The target is a dirigent protein from Populus.

Target sequence: MAQPLHHYVLPLLLLALSFKATSTSTHNSHGLKSLHFTLYQQEAINKTVYLIVKGVTGPDVSPSASPFGSLFVNQDLLTISPNSSSKVVGVAEGVAITSSLDGLTNIVMEKITLELKHYKGSVSVLGTAHNIEVFDLPVVGGTGDFMFVQGYIKPSLVTFENPNIVYKIEFHLYWPSYVANHFSHSDRSSTLNGV

Starting nanobody, numbered sequentially along the chain: QVQLQESGGGLVQAGGSLRVSCAASGRNSSRYFYAWFRQAPGKEREFLAAMIGRDITGYGDSVRGRFTISRDYAKNSVDLQLDGLRPEDTAVYYCAASLGFFALLAFGEAAYWGQGTQVTVSS

In silico complex, binder last:
């Protein structure tokens, strides 16, 4: 009996989610709650992400990356592993616009709808993606079980097989102290969903 | 700024092999993403292969399994091995460099392009 993916991958994923949720309990004396997990965003050029507006070019404009004002729109599935056939647990819907004249940075707005084992709702980000530097996207809020959420996500490239791109998305989510004692997860989840 | 020089093009029989090279030089050339494209007369430029860091490579559908992209650190070059060549592979082969992998991969926008090397595959 060999279950390499069943035996090690599934417990590791559940263990990682449990550890991050357990870390929330270590902050209970200050009312802090945190949730840390990793998902994978499945993107396909000209299938789930499109260039809608090509940005500015000209004799005095020589961007190092994408042209200034280039507009991209996406709707991508989120899966529990890099394999695109793994369980789908969310959808990222977003826009990016190249916002620097040198083409290196983009303003990103993205709503991430999530249906996890114990959390259902959405997380929204608004921030700057950099084409070559490591970056975080700040969490500006959430809905449902993510009401009042703060924190950041950290995207990074995993694979590219044209047209398919897989991003690793690390979620680092935190709730302010005034939320932790007001909403018990076991007793008050319906209150968050009622918004 | 980065300067790109392609080499290794030529005439080859169908079924044959050829290796094209892209020598990259200039300040911060190691920070760029590199890709190979080709363009036949009257056709749009076609993505062939890209290197996205040390371990990530990607290929276009028409060449997957036949072409191999690699880095030669001794020569500071990005090479494309062309195997199983067909007359339809006849084109000018271009090396491209960009600081933005998505713009390069999605719509072929690059900060720097080489002048190209001609590959001709005879039947």
């Amino acid at each position: 009996m060999a279950q390499p993916l069943h035996h090690y991958v599934l417990p590791l994923l559940l263990l990682a989610l449990s550890f991050k949720a357990t870390s929330t309990s270590t902050h209970n004396s200050h009312g802090l709650k945190s949730l840390h997990f990793t998902l994978y965003q499945q993107e396909a050029i000209n299938k789930t992400v499109y260039l809608i507006v090509k940005g500015v070019t000209g004799p005095d404009v020589s961007p190092s990356a994408s042209p200034f004002g280039s507009l991209f729109v996406n709707q991508d599935l989120l899966t529990i592993s890099p394999n695109s056939s793994s369980k789908v647990v969310g959808v990222a819907e977003g826009v990016a616009i190249t916002s620097s004249l040198d083409g290196l940075t983009n303003i990103v707005m993205e709503k991430i709808t999530l249906e996890l084992k114990h959390y259902k709702g959405s997380v929204s980000v608004l921030g700057t993606a950099h084409n070559i530097e490591v970056f975080d996207l700040p969490v500006v809020g959430g809905t449902g079980d993510f009401m009042f959420v703060q924190g950041y996500i950290k995207p990074s490239l995993v694979t590219f097989e044209n047209p398919n791109i897989v991003y690793k998305i690390e979620f680092h989510l935190y709730w302010p102290s005034y939320v932790a004692n007001h909403f018990s997860h076991s007793d008050r989840s319906s209150t968050l969903n009622g918004v | 700024q980065v300067q790109l020089q392609e080499s290794g093009g030529g005439l080859v029989q169908a079924g044959g092999s050829l290796r094209v090279s892209c020598a990259a030089s200039g300040r911060n050339s190691s920070r760029y993403f590199y890709a190979w494209f080709r363009q036949a007369p009257g056709k749009e430029r076609e993505f062939l292969a890209a290197m996205i860091g040390r371990d990530i490579t990607g290929y276009g559908d028409s060449v997957r399994g036949r072409f191999t992209i690699s880095r030669d650190y001794a020569k500071n070059s990005v090479d494309l091995q062309l195997d199983g060549l067909r007359p339809e592979d006849t084109a000018v082969y271009y090396c491209a460099a960009s600081l933005g992998f998505f713009a390069l991969l999605a719509f072929g926008e690059a900060a720097y392009w080489g002048q190209g090397t001609q590959v001709t595959v005879s039947s």

All structures and binding effects here are computed, and experiments would be needed to confirm them.

Do Y59R and S98P hurt the starting nanobody's binding?

Result: Yes, they are predicted to hurt, and the candidate has no reliable pose. In the parent (the best design so far), CDR2 Tyr59 only grazes target Glu161 and Asn162, while CDR3 Ser98 hydrogen-bonds to the backbone of target Ser64. Proline cannot donate that bond, which may contribute.

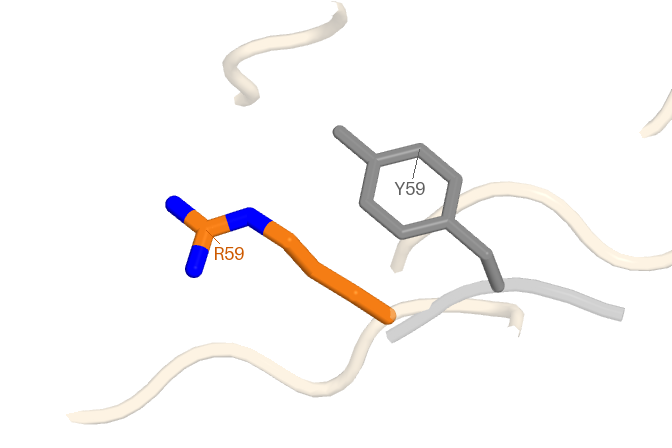
Y59R, with the old side chain gray and the new one orange; target residues, blue in other close-ups, are too distant to appear. Each close-up shows one of several predicted models, with close polar atoms joined by dashes; some don't hold up in repeat predictions, and the text doesn't count them.

True or false: with F33Y, I56L and L105Y, the nanobody binds less tightly than the parent.

Result: True; predicted binding is far weaker. The parent's Phe33 brushes target Asn131 and Ile132, Ile56 rests on target Leu157, and Leu105 on target Phe160. Reshaping these side chains may spoil a hydrophobic fit, but no dependable pose shows how.

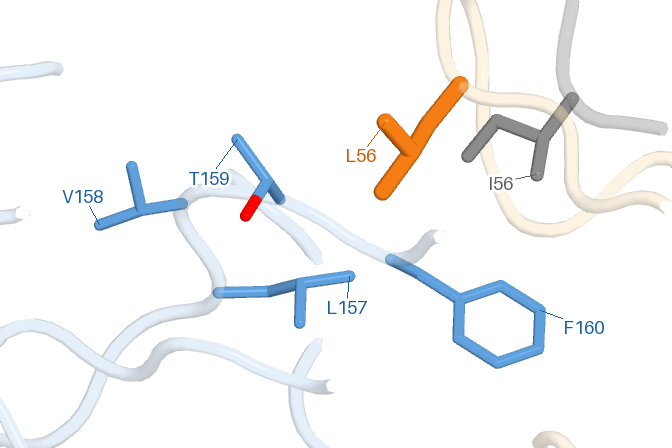
I56L beside target Leu157, Val158, Thr159 and Phe160.

Would the nanobody bind better or worse after I52T, G53N and E109D?

Result: Better, by prediction, and this candidate becomes the parent. The edited residues hardly explain why. Thr52 loosens isoleucine's packing on target Leu157 and Phe160, Asn53 only skims target Ile132, and the shorter Asp109 loses the salt bridge to target Lys54. The benefit may come from a shifted pose, in which binder Ala50 and Phe101 meet Phe160 as Phe47 leaves it, and Leu99 gains a backbone hydrogen bond to target Asn131.

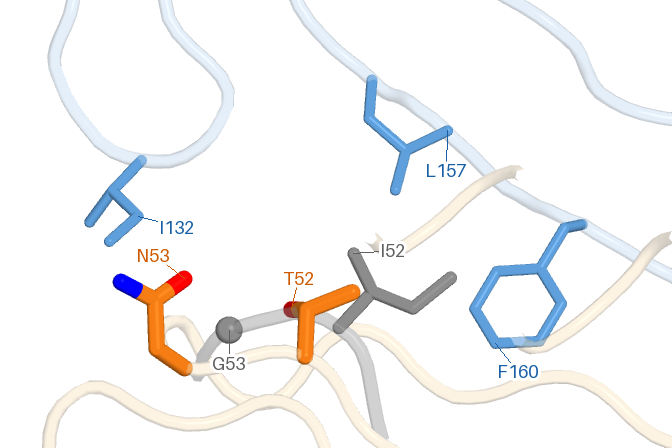
I52T and G53N near target Ile132, Leu157 and Phe160, with the old binder laid onto the new pose.

Do G58D, L105I and D109T hurt binding?

Result: Yes, severely in the prediction, leaving no trustworthy pose. The parent's Gly58 lies at the edge of target Phe160, Leu105 packs against that ring, and Asp109 barely reaches target Lys54. A charge beside the ring or altered branching at position 105 could be responsible.

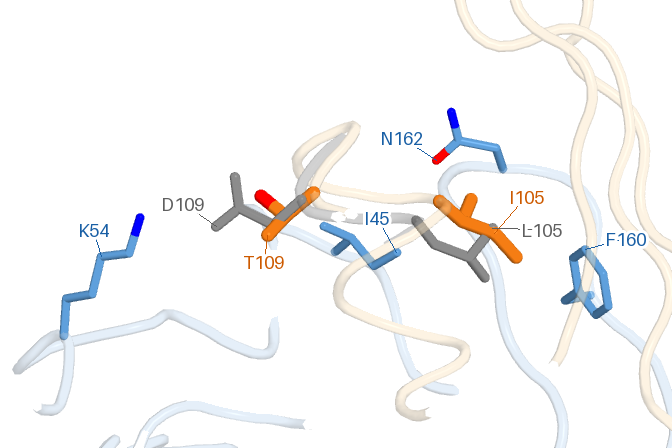
L105I and D109T laid onto the parent's pose, with target Ile45, Lys54, Phe160 and Asn162.

True or false: the candidate with L99H and F102P binds less tightly than the parent.

Result: True, and the computed loss is large. Binder Leu99 packs against target Ser64, Ala65, Leu104 and Ile132, with backbone hydrogen bonds to Ser64 and Asn131; histidine merely brushes Asn131 and Ile132. Binder Phe102 covers a hydrophobic patch of target Ile45, Val49, Phe72 and Ile165, where proline makes no lasting contact. The pose shifts, probably because these CDR3 anchors are gone.

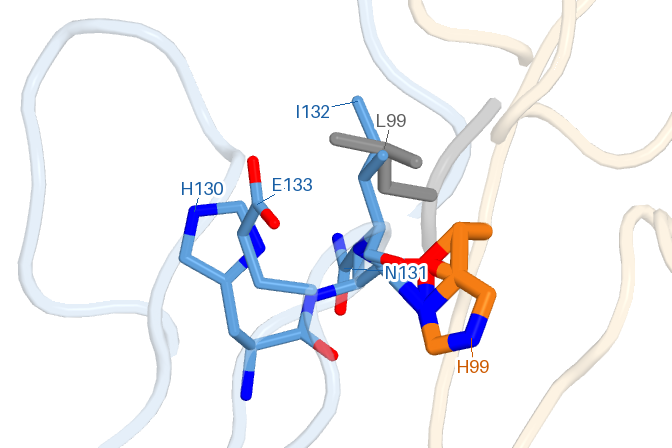
L99H near target Asn131 and Ile132, with the old binder laid onto the new pose.

Would binding be better or worse after F102V and L105G?

Result: Much worse, the prediction suggests, with no convincing pose. Valine is probably too short to replace Phe102 on the target's hydrophobic patch, and glycine has no side chain to replace Leu105 on target Phe160.

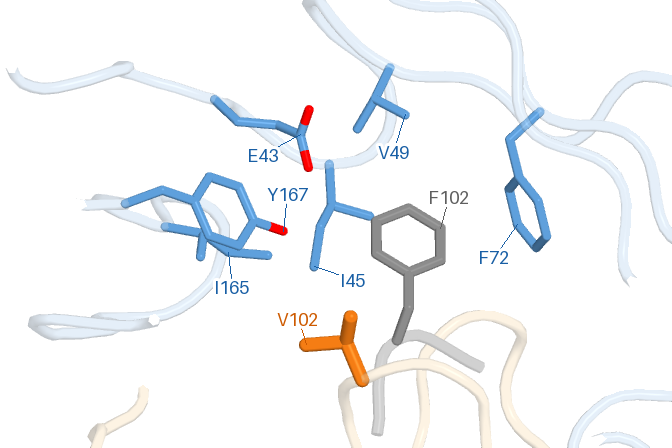
F102V laid onto the parent's pose, among target Ile45, Val49, Phe72 and Ile165.

Do T52V, S98L and A106W hurt binding?

Result: Yes, they are expected to. Val52 firms up contact with target Leu157, and Leu98, like serine, only grazes target Ser64. Trp106 extends alanine's contact with target Ile45 to Val49, Tyr50, Leu51 and Phe72. However, the pose moves, pulling binder Ala50 off target Phe160 and Leu99 off target Leu104. Added bulk may cost more elsewhere than it gains locally.

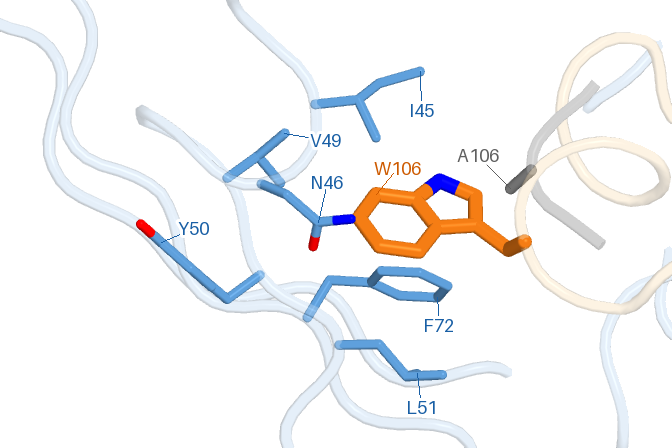
A106W among target Ile45, Val49, Tyr50, Leu51 and Phe72, with the old binder laid onto the new pose.

True or false: the candidate with F101L and A103V binds less tightly than the parent.

Result: False; it is predicted to bind more tightly and becomes the parent. Leu101 keeps phenylalanine's packing on target Leu157 and Phe160, so an aromatic ring seems unnecessary there. Val103 reaches target Ser66, where alanine had no steady contact. As the pose adjusts, binder Leu105 gains target Asn162 and Ala106 leaves target Ile45. Either edit could supply the benefit.

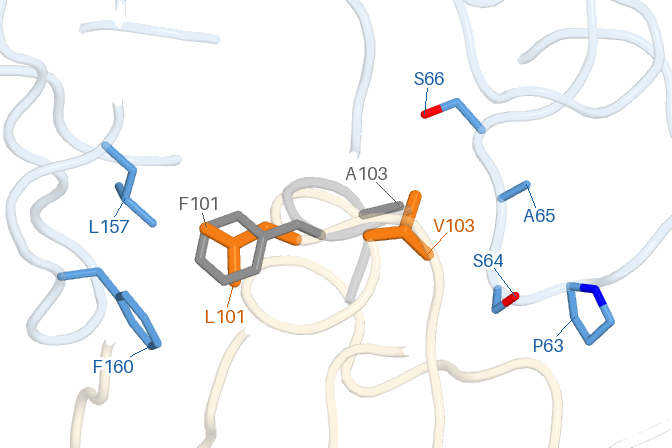
F101L and A103V with target Ser66, Leu157 and Phe160.

Would the nanobody bind better or worse after A50L and L99S?

Result: Far worse, as modelled. Leu50 packs on target Phe160, as alanine does. Ser99 retains contact with target Leu104 and the backbone bond to Asn131, but loses Ile132. The pose shifts, and binder Ser98 loses a hydrogen bond to target Ser64. Crowding at position 50 or reduced hydrophobic cover at 99 might be the cause.

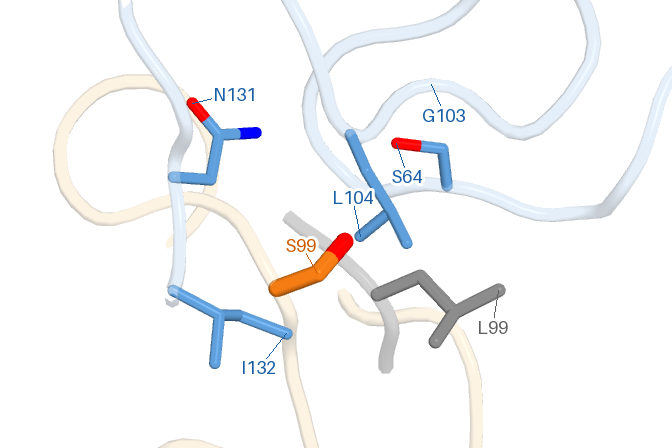
L99S near target Ser64, Leu104, Asn131 and Ile132.

Do R31S and L101W hurt binding?

Result: Yes, predicted binding weakens. In CDR1, Arg31 lies against target Ile132, which the short serine scarcely reaches. Trp101 keeps target Leu157 but trades Phe160 for Ile165, while binder Leu105 loses target Ile45 and Asn162. The large ring may disturb its neighbor's fit.

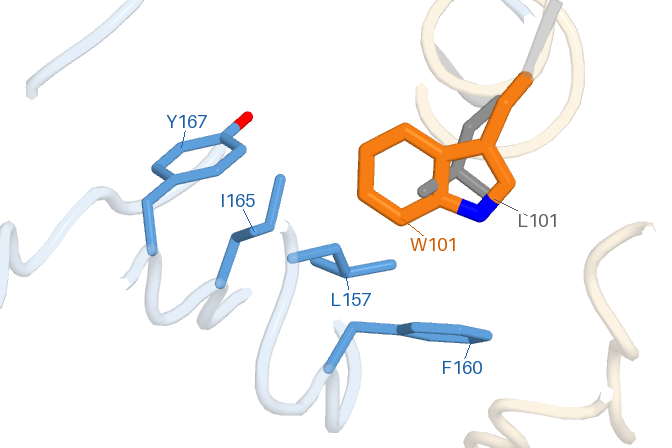
L101W beside target Leu157, Phe160 and Ile165.

True or false: with A50E, Y59Q and L101D, the nanobody binds less tightly than the parent.

Result: True, by a wide computed margin. Glu50 still meets target Phe160, but brings a charge to a nonpolar ring. Gln59, like tyrosine, makes only glancing contact. Asp101 gives up target Leu157 and Phe160 for a hydrogen bond to Ser66, and in the shifted pose binder Phe102 loses target Ile45 and Val49. Carboxylates probably suit this hydrophobic surface poorly, since burying them means shedding water.

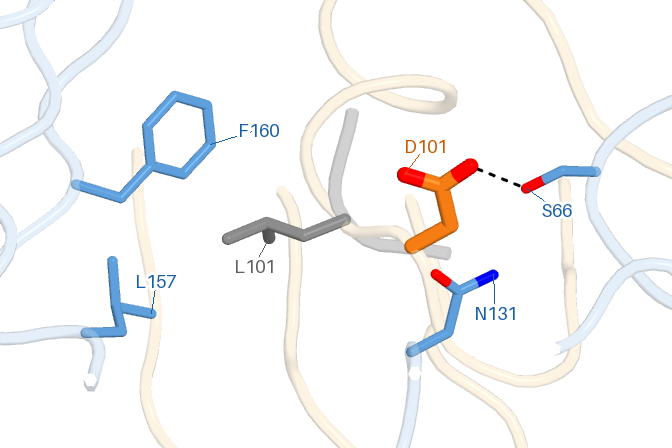
L101D with target Ser66, Asn131, Leu157 and Phe160.

Would binding be better or worse after F33Y, R54P and L99V?

Result: Considerably worse, by prediction. Tyr33 keeps phenylalanine's contact with target Ile132 and adds a hydrogen bond to the Asn131 backbone. Pro54 forfeits arginine's hydrogen bond to the Ile132 backbone, and Val99 keeps target Leu104 and Asn131 but falls short of Ile132. Binder Ser98 also loses its bond to target Ser64. These losses seem to outweigh the gains.

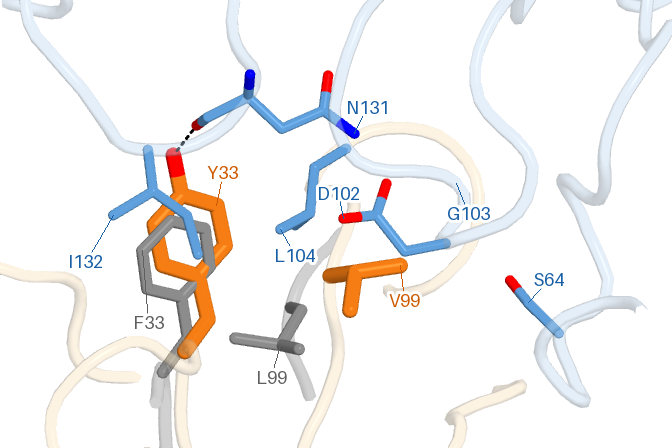
L99V and F33Y near target Leu104, Asn131 and Ile132.

Do R31Y and L105I hurt binding?

Result: Yes, in the model they do. Tyr31 preserves arginine's packing on target Ile132 and adds a hydrogen bond to Glu133. Ile105 keeps leucine's contacts with target Ile45, Phe160 and Asn162 but misses Ile165, and binder Leu101 slips off target Leu157. Side-chain shape may matter here as well as hydrophobicity.

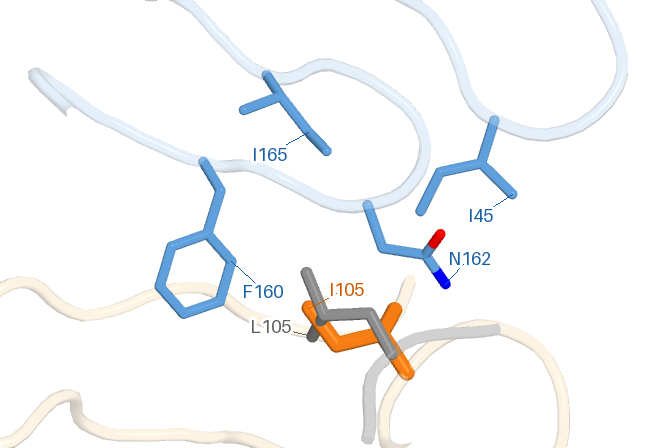
L105I among target Ile45, Phe160, Asn162 and Ile165.

True or false: the candidate with R31E, F33G and T57L binds less tightly than the parent.

Result: True; it is expected to bind far less tightly. Glu31 and Gly33 both abandon target Ile132. Leu57 turns threonine's light touch on target Phe160 into packing and forms a backbone hydrogen bond with Asn162. But the pose shifts, taking binder Ile56 and Leu101 off target Leu157, and Ala50 off Phe160. The new contacts apparently cannot repay so much lost packing.

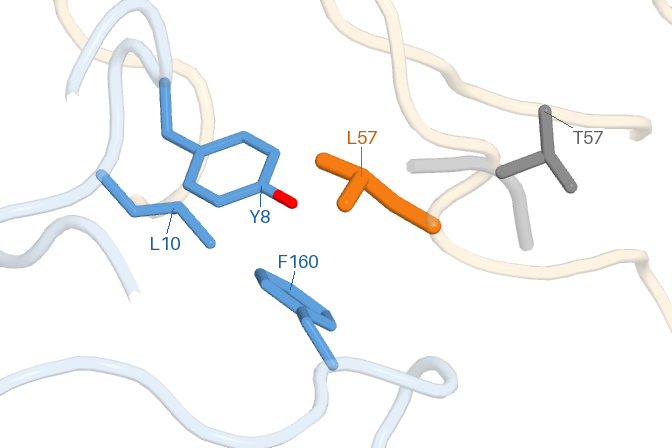
T57L with target Tyr8, Leu10 and Phe160, the old binder laid onto the new pose.

Would the nanobody bind better or worse after G100S and A110I?

Result: Much better, according to the prediction, and both edits are kept. Ser100 packs on target Ala65, replacing glycine's backbone hydrogen bond with Ser64. Ile110 has no steady contact, whereas alanine brushed target Pro63 and Ser64. Elsewhere, binder Tyr32 now packs against and hydrogen-bonds to Ser64, and Tyr59 forms a backbone bond with target Asn162, although Leu99 loses target Ile132. The gain may be indirect, perhaps through a better-seated CDR3, and neither edit can be credited alone.

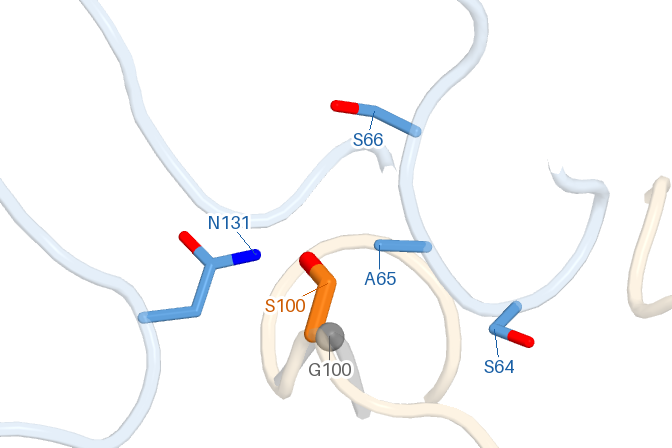
G100S beside target Ser64, Ala65, Ser66 and Asn131.

This candidate is the best overall, carrying I52T, G53N, G100S, F101L, A103V, E109D and A110I. Its modelled interface is confident, and it is predicted to bind far better than the starting nanobody.

Final sequence: QVQLQESGGGLVQAGGSLRVSCAASGRNSSRYFYAWFRQAPGKEREFLAAMTNRDITGYGDSVRGRFTISRDYAKNSVDLQLDGLRPEDTAVYYCAASLSLFVLLAFGDIAYWGQGTQVTVSS

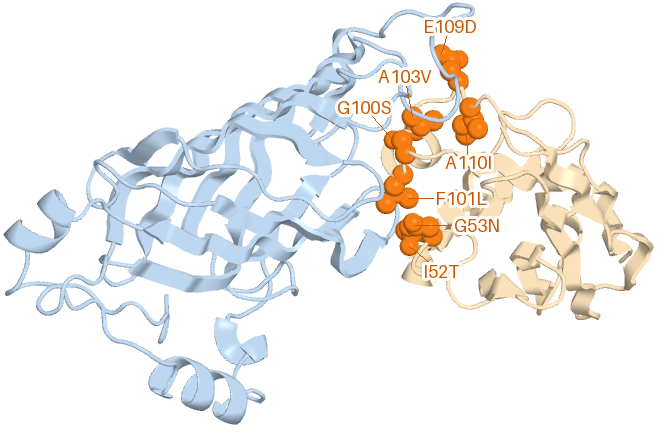
The whole final complex, with the target pale blue, the binder pale orange and side chains that differ from the start as orange spheres.

For this target, the predictions favor well-fitted hydrophobic side chains on its strands. Binder Phe102 covers target Ile45, Val49 and Phe72, with Phe107 on Leu51. Binder Ala50, Ile56, Leu101 and Leu105 surround target Phe160, with Ile56 and Leu101 also covering Leu157.

On the target's loops, they favor a mix of packing and hydrogen bonds. Binder Leu99 rests on target Leu104 and bonds to Ser64 and Asn131, while Tyr32, Ser98 and Tyr112 also bond to Ser64. The compact Ser100 and Val103 meet target Ala65 and Ser66, and binder Arg31, Phe33 and Arg54 hold target Ile132. Salt bridges join binder Arg64 to target Glu161 and binder Asp109 to target Lys54.

The predictions disfavor replacing binder Leu99 or Leu105, shrinking Phe102, stripping CDR1 of its contacts, placing acids near target Phe160, and putting tryptophan at binder positions 101 or 106. Because every candidate combines edits, these preferences are inferences, and a new contact appears worthwhile mainly when the surrounding packing survives.